Substitutions in a nanobody against a DUF3037 protein

The target is a DUF3037 domain-containing protein from Bacteroidota.

Target sequence: MQEKNLYEYAIIRLLPNVEREEFLNVGLILFCKHKKFIKVAFEVDENRLKAFATIDVDFIKRNLLAFQQIANADKDAGLVATFDLPSRFRWLTAMRSSMIQTSRPHPGMCADLEKTFDRIYAQLVSQMEE

Starting nanobody, numbered sequentially rather than by an antibody scheme: QVKLEESGGGSVQAGGSLRLSCAASGHTIIDYAVGWFRQVPGKEREGVARILGYVNVTWYADSVRDRFTISQDNAKNTVYLQMNSLKLEDTAIYYCTLRNVFGSDGGPDYRVWGQGTQVTVSS

The two are predicted to dock like this:
Amino acid sequence: MQEKNLYEYAIIRLLPNVEREEFLNVGLILFCKHKKFIKVAFEVDENRLKAFATIDVDFIKRNLLAFQQIANADKDAGLVATFDLPSRFRWLTAMRSSMIQTSRPHPGMCADLEKTFDRIYAQLVSQMEE
Amino acid sequence: QVKLEESGGGSVQAGGSLRLSCAASGHTIIDYAVGWFRQVPGKEREGVARILGYVNVTWYADSVRDRFTISQDNAKNTVYLQMNSLKLEDTAIYYCTLRNVFGSDGGPDYRVWGQGTQVTVSS
Repeated sequence: MQEKNLYEYAIIRLLPNVEREEFLNVGLILFCKHKKFIKVAFEVDENRLKAFATIDVDFIKRNLLAFQQIANADKDAGLVATFDLPSRFRWLTAMRSSMIQTSRPHPGMCADLEKTFDRIYAQLVSQMEE
Repeated sequence: QVKLEESGGGSVQAGGSLRLSCAASGHTIIDYAVGWFRQVPGKEREGVARILGYVNVTWYADSVRDRFTISQDNAKNTVYLQMNSLKLEDTAIYYCTLRNVFGSDGGPDYRVWGQGTQVTVSS
């Protein structure tokens, strides 16, 4: 009998100007409490980004890395990185006034968290290969 | 200057395995999307697999899912495609490609292709 895991995912969003409420989907965070699983991945199409807003690409990369480091409890990533796993997920998905935000979390059930992550990432985040 | 060198192609019977290698010089592959396309003469080139080493995410075409595995060795600056349970329809020229993902050298339209390596599957 195949074990099923309750997970939650959220789409990571880039808002170059938060007041305009315009965003690009740039990544995925997925969390499962039972398996102590959290994973963050991201990519940004620089052509879409530059057509969308004038911003510093290196600054955006650093903010996405910081988001991932907090999720992964990197010891150098500040206070929130010291929180337990569910608290890190809830904090990261509750941010609403920064340039990096997320969608609301969406629950699901799966047998394989890594394969599920890659599937959702491909569907919702990946830019198509030519 | 960036160069991609493919190896590992050849002939194999259906059901067999091959491992393709793509060694990069001039760039650190972890900063790029690296992957494989294949082309049968007279048909359009199609994506096979891609790895984003920076965030450890892989993608596979449905036709190869669960048979092929893409992986990366950062110390050797090399990407591998392990091809198992090969079928006649996997016969093609396989091209390694590297594309700018995010803040990498070469700008937003940057892409490099290897010369291709032939894979032939026979019954």

All structures and binding effects here are computed predictions, not measurements.

Problem: What happens to binding when the binder's valine 55, in CDR2, is changed to alanine?

Solution: It likely goes up sharply. Val55 packs against Ala41 and Phe42 on a target strand. Ala55 keeps the Ala41 contact and adds a backbone hydrogen bond to the target's Lys39, perhaps because a smaller side chain lets the loop settle closer. This design becomes the parent, the basis for further substitutions.

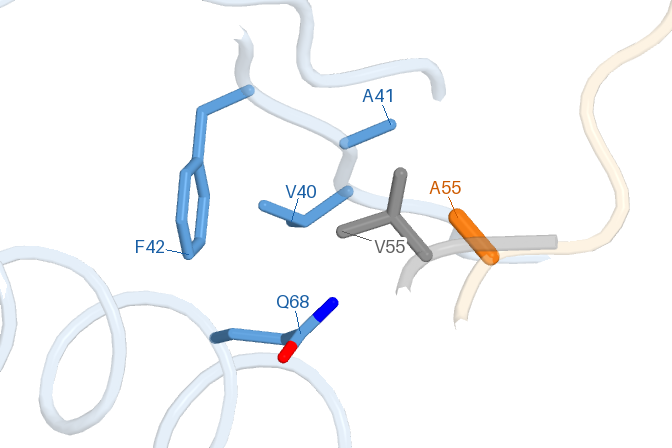
Valine 55 to alanine, with the old side chain gray, the new one orange, and target residues, including Ala41 and Phe42, blue. In every panel, a dashed line is a polar contact in that particular model; the description keeps to bonds found in a majority of the models.

Problem: Does changing arginine 99 to lysine and glycine 103 to proline, both in CDR3, leave affinity intact?

Solution: No, predicted affinity actually increases. Position 99 trades salt bridges with the target's Glu43 and Glu129 for one with Asp45. Gly103 makes a backbone hydrogen bond to the target's Glu46, whereas Pro103 rests against Val44 and Glu46 and may stiffen the loop. Either substitution could be responsible, and both pass into the new parent.

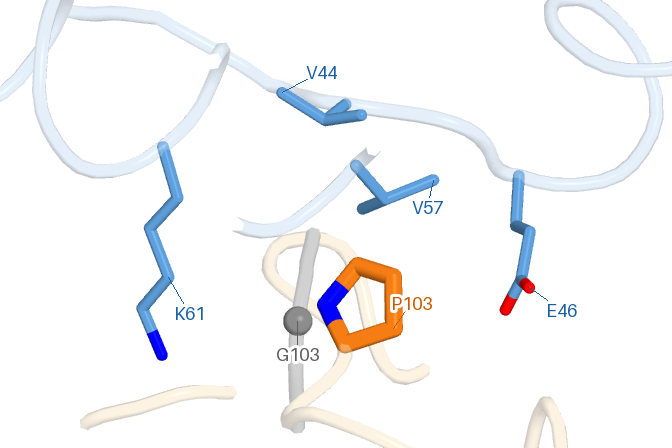
Glycine 103 to proline, near target Val44 and Glu46.

Problem: Would phenylalanine 102 to tyrosine and proline 103 to glutamate, in CDR3, be worth keeping?

Solution: No, predicted binding declines steeply. Tyr102 still touches the target's Phe42, exchanging Lys61 for Leu65 and a hydrogen bond to Gln68. Glu103 gives up proline's packing and only grazes the target's Lys61, while the binder's Asp109 ends up near the like-charged Glu46. Extra negative charge plausibly suits this acidic patch poorly. The parent stays.

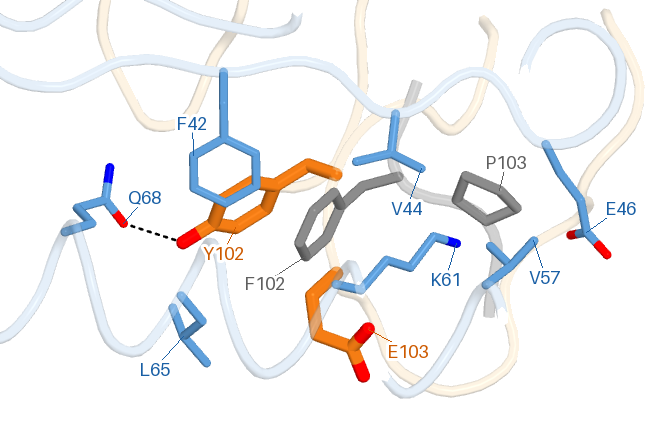
Phenylalanine 102 to tyrosine and proline 103 to glutamate, with target Phe42, Glu46, Lys61 and Gln68.

Problem: Judge glycine 53 to valine in CDR2, with lysine 99 to arginine, phenylalanine 102 to leucine and glycine 107 to serine in CDR3: does binding drop?

Solution: No, it is predicted to climb. Arg99 pairs with the target's Glu43 and Asp45, where lysine reaches only Asp45. Leu102 leaves the target's Phe42 but stays against Lys61, and the backbones of Leu102 and Pro103 now hydrogen-bond to that lysine. The binder's Tyr110 also gains a hydrogen bond to Asp45. Positions 53 and 107 make no lasting contact before or after. The credit cannot be divided, and all four substitutions enter the new parent.

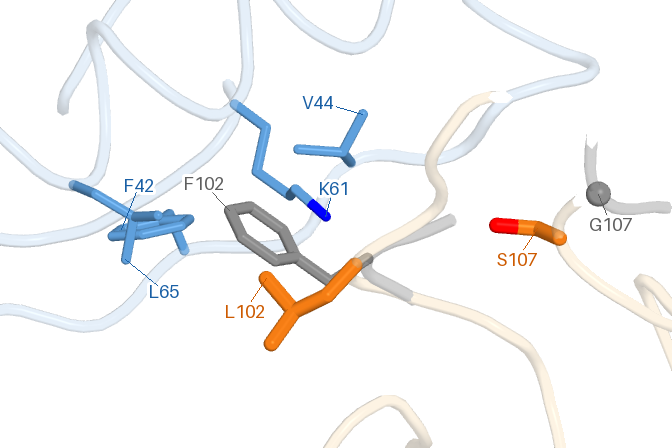
Phenylalanine 102 to leucine and glycine 107 to serine, with target Phe42 and Lys61.

Problem: What happens to binding when the binder's valine 57, in CDR2, becomes arginine?

Solution: It likely falls sharply. Val57 nestles against Phe117, Asp118 and Tyr121 on a target helix, and with arginine no reliable complex is predicted. A long, charged side chain probably fits this largely aromatic surface badly, even with an aspartate nearby. The parent is kept.

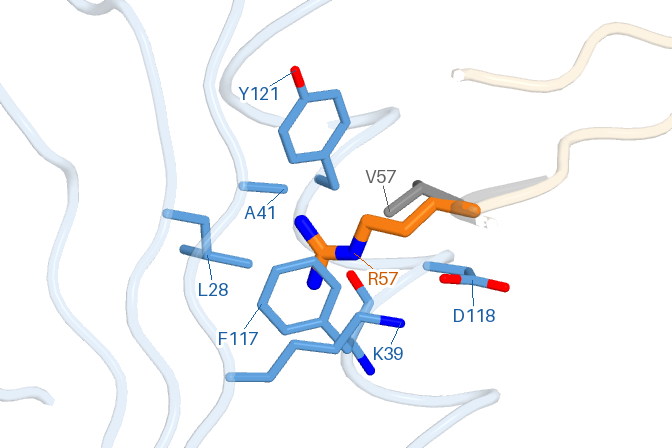
Valine 57 to arginine, laid onto the parent's pose beside target Phe117, Asp118 and Tyr121.

Problem: Does affinity survive arginine 50 to methionine and asparagine 56 to glutamine in CDR2, with valine 101 to asparagine and tyrosine 110 to asparagine in CDR3?

Solution: No, predicted affinity drops heavily. The binding arrangement becomes uncertain. In the parent, Asn56 hardly meets the target, but Arg50 forms a salt bridge with its Glu43, Val101 packs on Glu43 and pairs backbones with Val44, and Tyr110 hydrogen-bonds to Asp45. Disturbing three supports on one short stretch may be too much, and the design is set aside.

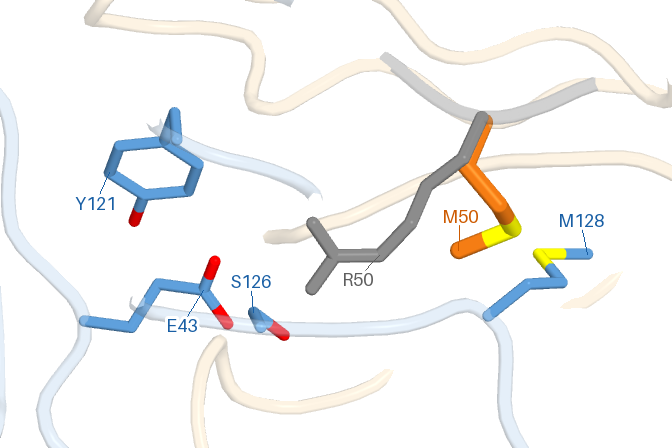
Arginine 50 to methionine, laid onto the parent's pose near target Glu43 and Met128.

Problem: If leucine 52 to valine, in CDR2, were adopted, would it be worth keeping?

Solution: No, predicted binding declines. Leu52 spans the target's Glu43 and Tyr121, while the shorter valine touches only Tyr121, suggesting that reach matters. The binder's framework Phe37 also slips off the target's Glu129 and Glu130. Leucine stays.

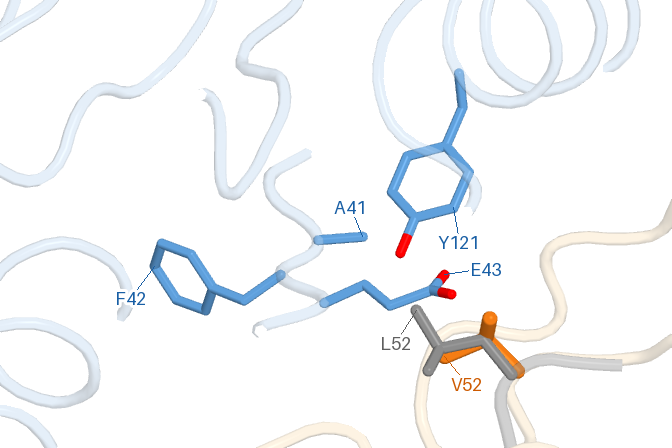
Leucine 52 to valine, with target Glu43 and Tyr121.

Problem: Judge asparagine 56 to leucine and threonine 58 to glutamate in CDR2, with arginine 99 to aspartate and tyrosine 110 to glycine in CDR3: does binding drop?

Solution: Yes, it is predicted to drop steeply. No dependable complex emerges. The parent's Thr58 hydrogen-bonds to the target's Asp118 and its Arg99 pairs with Glu43 and Asp45, so both new acids would face like charges. Glycine also removes the ring that lies against the target's Asp45 and Asn47. Repulsion is a plausible cause, though not isolated, and the parent stands.

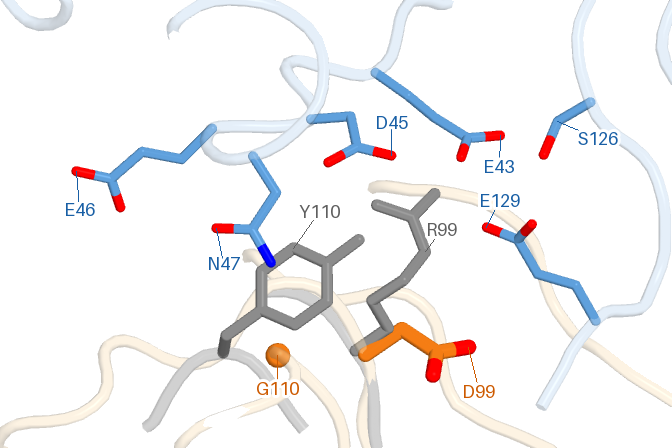
Arginine 99 to aspartate and tyrosine 110 to glycine, laid onto the parent's pose near target Glu43, Asp45 and Asn47.

Problem: What happens to binding with tyrosine 54 to lysine in CDR2 and leucine 102 to isoleucine in CDR3?

Solution: It likely goes down. Tyr54 hydrogen-bonds to the backbone of the target's Phe42, whereas Lys54 merely brushes Leu65 and Gln68. Ile102 packs against the target's Phe42, Lys61 and Leu64 but lacks the backbone bond to Lys61, and the binder's Arg99 lets go of Asp45. The added packing apparently does not repay these losses, so the parent remains.

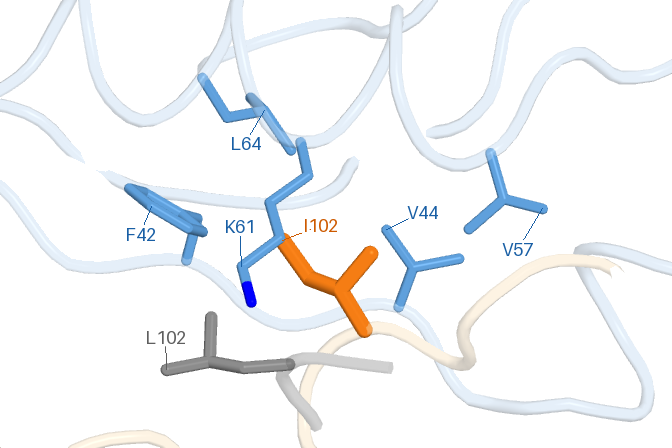
Leucine 102 to isoleucine, with target Phe42, Lys61 and Leu64.

Problem: Do tyrosine 54 to asparagine and arginine 99 to lysine leave affinity intact?

Solution: Yes, predicted affinity is about the same. Asn54 hydrogen-bonds to the target's Gln68 instead of Phe42, and Lys99 keeps Asp45 but not Glu43. A new salt bridge from the binder's Asp31 to the target's Lys61 may help offset the losses. With no clear gain, the parent is retained.

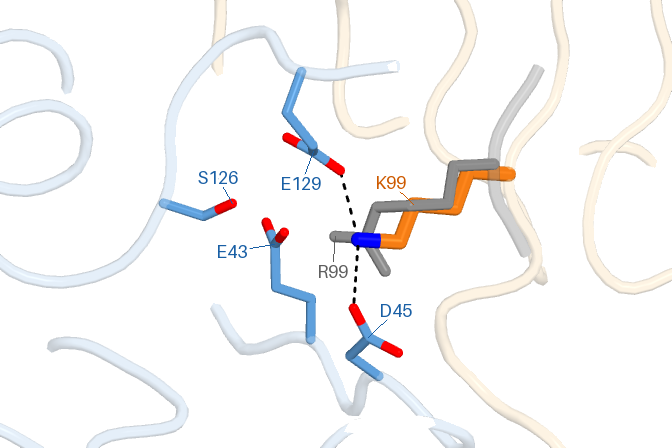
Arginine 99 to lysine, with target Glu43 and Asp45.

Problem: Would leucine 52 to histidine in CDR2 be worth adopting alongside asparagine 100 to aspartate, valine 101 to isoleucine and tyrosine 110 to glutamate in CDR3?

Solution: No, predicted binding declines greatly. His52 trades leucine's packing for a hydrogen bond to the target's Phe42 backbone, which the binder's Tyr54 loses. Ile101 preserves valine's contacts. Neither Asp100 nor Glu110 holds the target, and the bonds from positions 99 and 110 to its Asp45 vanish. Two more acids near an acidic loop may contribute. The parent stays.

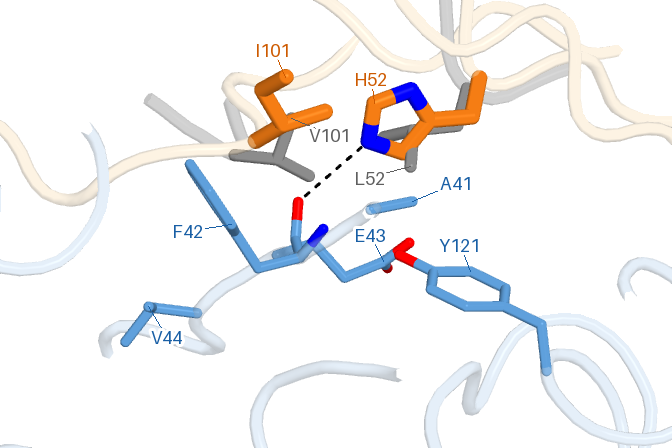
Leucine 52 to histidine and valine 101 to isoleucine, with target Phe42, Glu43, Val44 and Tyr121.

Problem: Judge valine 57 to threonine in CDR2 with arginine 111 to glutamate in CDR3: does binding drop?

Solution: Yes, a large drop is predicted. The binder finds no convincing placement. Threonine resembles valine in shape but brings a hydroxyl to the target's Phe117 and Tyr121. Arg111 hydrogen-bonds to the backbone of the target's terminal Glu129 and Glu130, where glutamate would probably be repelled. Either could be to blame, and neither is kept.

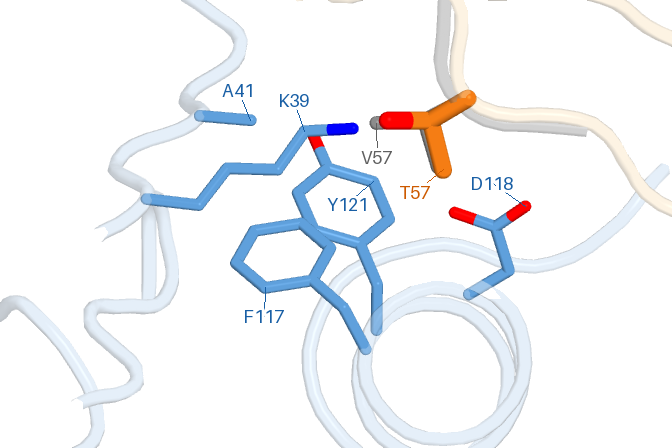
Valine 57 to threonine, laid onto the parent's pose beside target Phe117 and Tyr121.

Problem: What happens to binding with leucine 52 to threonine and arginine 99 to isoleucine?

Solution: It likely falls a long way. The complex cannot be modelled with confidence. Threonine, like valine, probably lacks the reach to span the target's Glu43 and Tyr121, and isoleucine cannot form arginine's salt bridges with Glu43 and Asp45. The parent is unchanged.

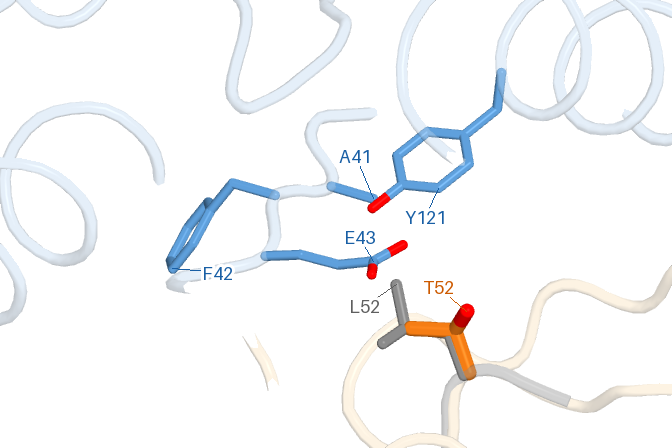
Leucine 52 to threonine, laid onto the parent's pose near target Glu43 and Tyr121.

Problem: Do arginine 50 to tryptophan, arginine 99 to phenylalanine, valine 101 to tyrosine and proline 103 to isoleucine leave affinity intact?

Solution: No, predicted affinity drops sharply. No trustworthy arrangement appears. Both positive partners of the target's Glu43 are gone, and larger side chains may crowd the spots where Val101 and Pro103 lie along its Glu43, Val44 and Glu46. The design is discarded.

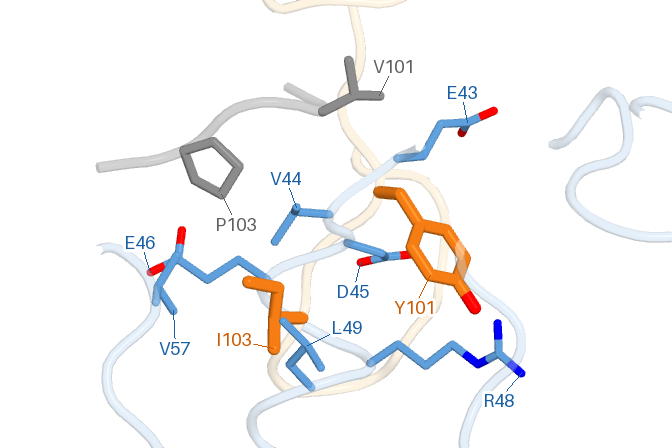
Proline 103 to isoleucine and valine 101 to tyrosine, laid onto the parent's pose along target Glu43 to Glu46.

Problem: Would arginine 50 to methionine and tyrosine 110 to asparagine be worth keeping without other substitutions?

Solution: No, predicted binding declines steeply. The binder docks differently, with Met50 against the target's Leu79, Phe83 and Trp91 and Asn110 making no stable contact. Losing the bonds to the target's Glu43 and Asp45 seems enough to unseat it, even with Asn56 and Val101 intact. The parent stands.

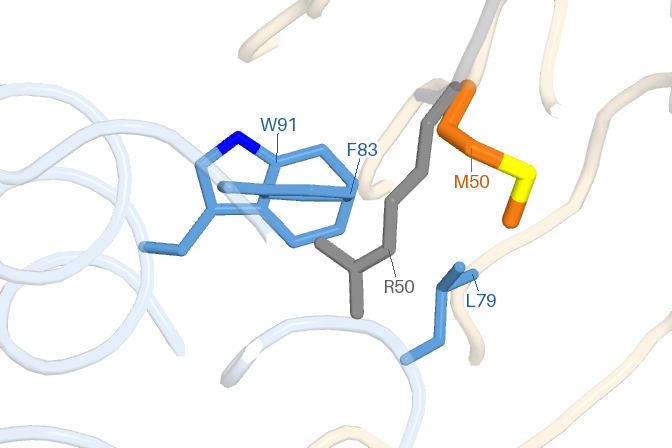
Arginine 50 to methionine, with the parent laid onto the new pose near target Leu79, Phe83 and Trp91.

Problem: Judge alanine 55 to isoleucine in CDR2 with leucine 102 to isoleucine in CDR3: does binding drop?

Solution: Yes, it is predicted to drop heavily. The binder's placement is left in doubt. The parent's Ala55 and Leu102 make backbone hydrogen bonds to the target's Lys39 and Lys61, respectively. Since an earlier design with Ile102 still docks, and alanine outperforms valine at 55, bulk at 55 is the likelier cause. Neither substitution is kept.

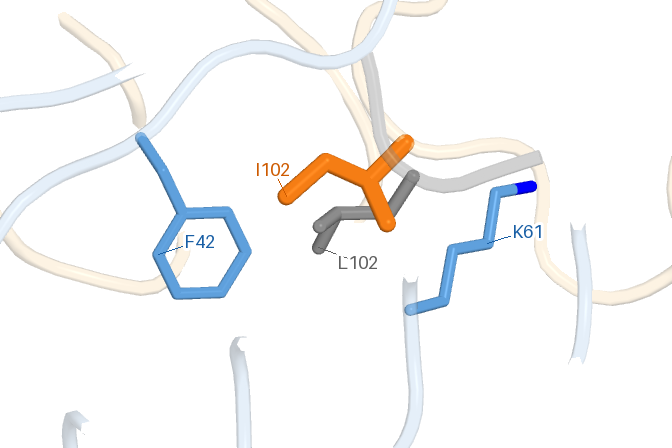
Leucine 102 to isoleucine, with target Phe42 and Lys61.

Problem: What happens to binding with asparagine 56 to glycine and threonine 58 to lysine in CDR2, plus arginine 99 to lysine and serine 107 to glycine in CDR3?

Solution: It likely stays put. Lys58 loses threonine's side-chain hydrogen bond to the target's Asp118 but keeps the backbone one, and Lys99 still pairs with Asp45. Positions 56 and 107 make little or no contact either way, which may explain their tolerance. The parent is retained.

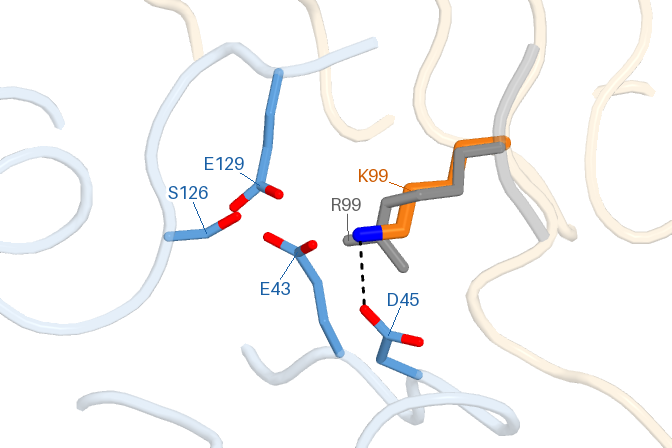
Arginine 99 to lysine, with target Glu43 and Asp45.

Problem: Does tyrosine 54 to phenylalanine, in CDR2, leave affinity intact?

Solution: No, predicted affinity drops. Without the hydroxyl, the ring packs against the target's Phe42 but no longer hydrogen-bonds to its backbone. The binder's Leu52, Arg99 and Pro103 each lose a contact too. The hydroxyl may help position the binder, and tyrosine stays.

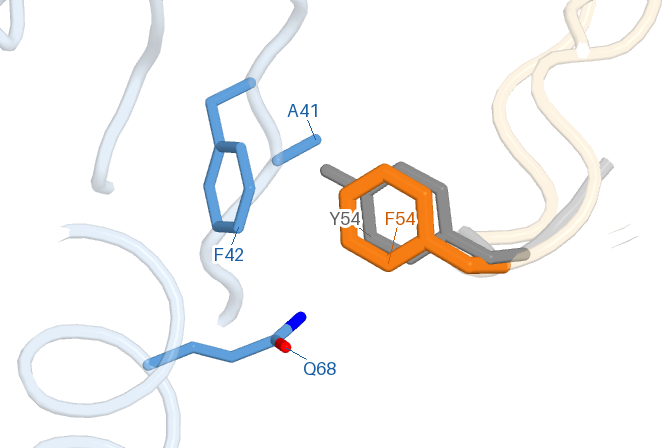
Tyrosine 54 to phenylalanine, with target Ala41, Phe42 and Gln68.

The best design is the fourth, predicted to bind far better than the start. It carries valine 55 to alanine, glycine 53 to valine, phenylalanine 102 to leucine, glycine 103 to proline and glycine 107 to serine, with Arg99 restored.

Final sequence: QVKLEESGGGSVQAGGSLRLSCAASGHTIIDYAVGWFRQVPGKEREGVARILVYANVTWYADSVRDRFTISQDNAKNTVYLQMNSLKLEDTAIYYCTLRNVLPSDGSPDYRVWGQGTQVTVSS

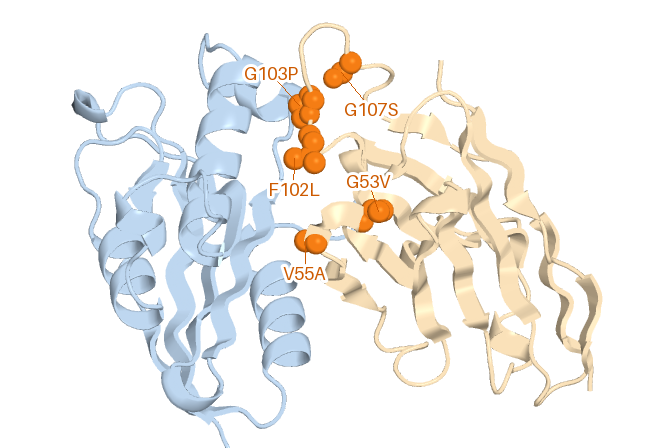
The final complex, with the target pale blue, the binder pale orange and side chains that differ from the start as orange spheres.

The predictions favor a binder that meets this target's acidic residues with positive charge and hydrogen bonds: Arg50 at Glu43, arginine or lysine at 99 and Tyr110 at Asp45, and Arg111 at Glu129 and Glu130. In CDR2 they favor a small residue at 55, leucine's reach at 52, a compact nonpolar valine at 57 against the target's Phe117 and Tyr121, and a side chain at 54 that makes a hydrogen bond. The binder's Thr58 holds the target's Asp118, Val101 pairs backbones with Val44, and Leu102 and Pro103 engage Lys61.

They disfavor new acids in CDR3, bulk at 55, arginine at 57, shortening 52, and removing the partners of the target's Glu43 and Asp45. The evidence is firmest at binder positions 52, 54, 55 and 57, where substitutions are tested alone.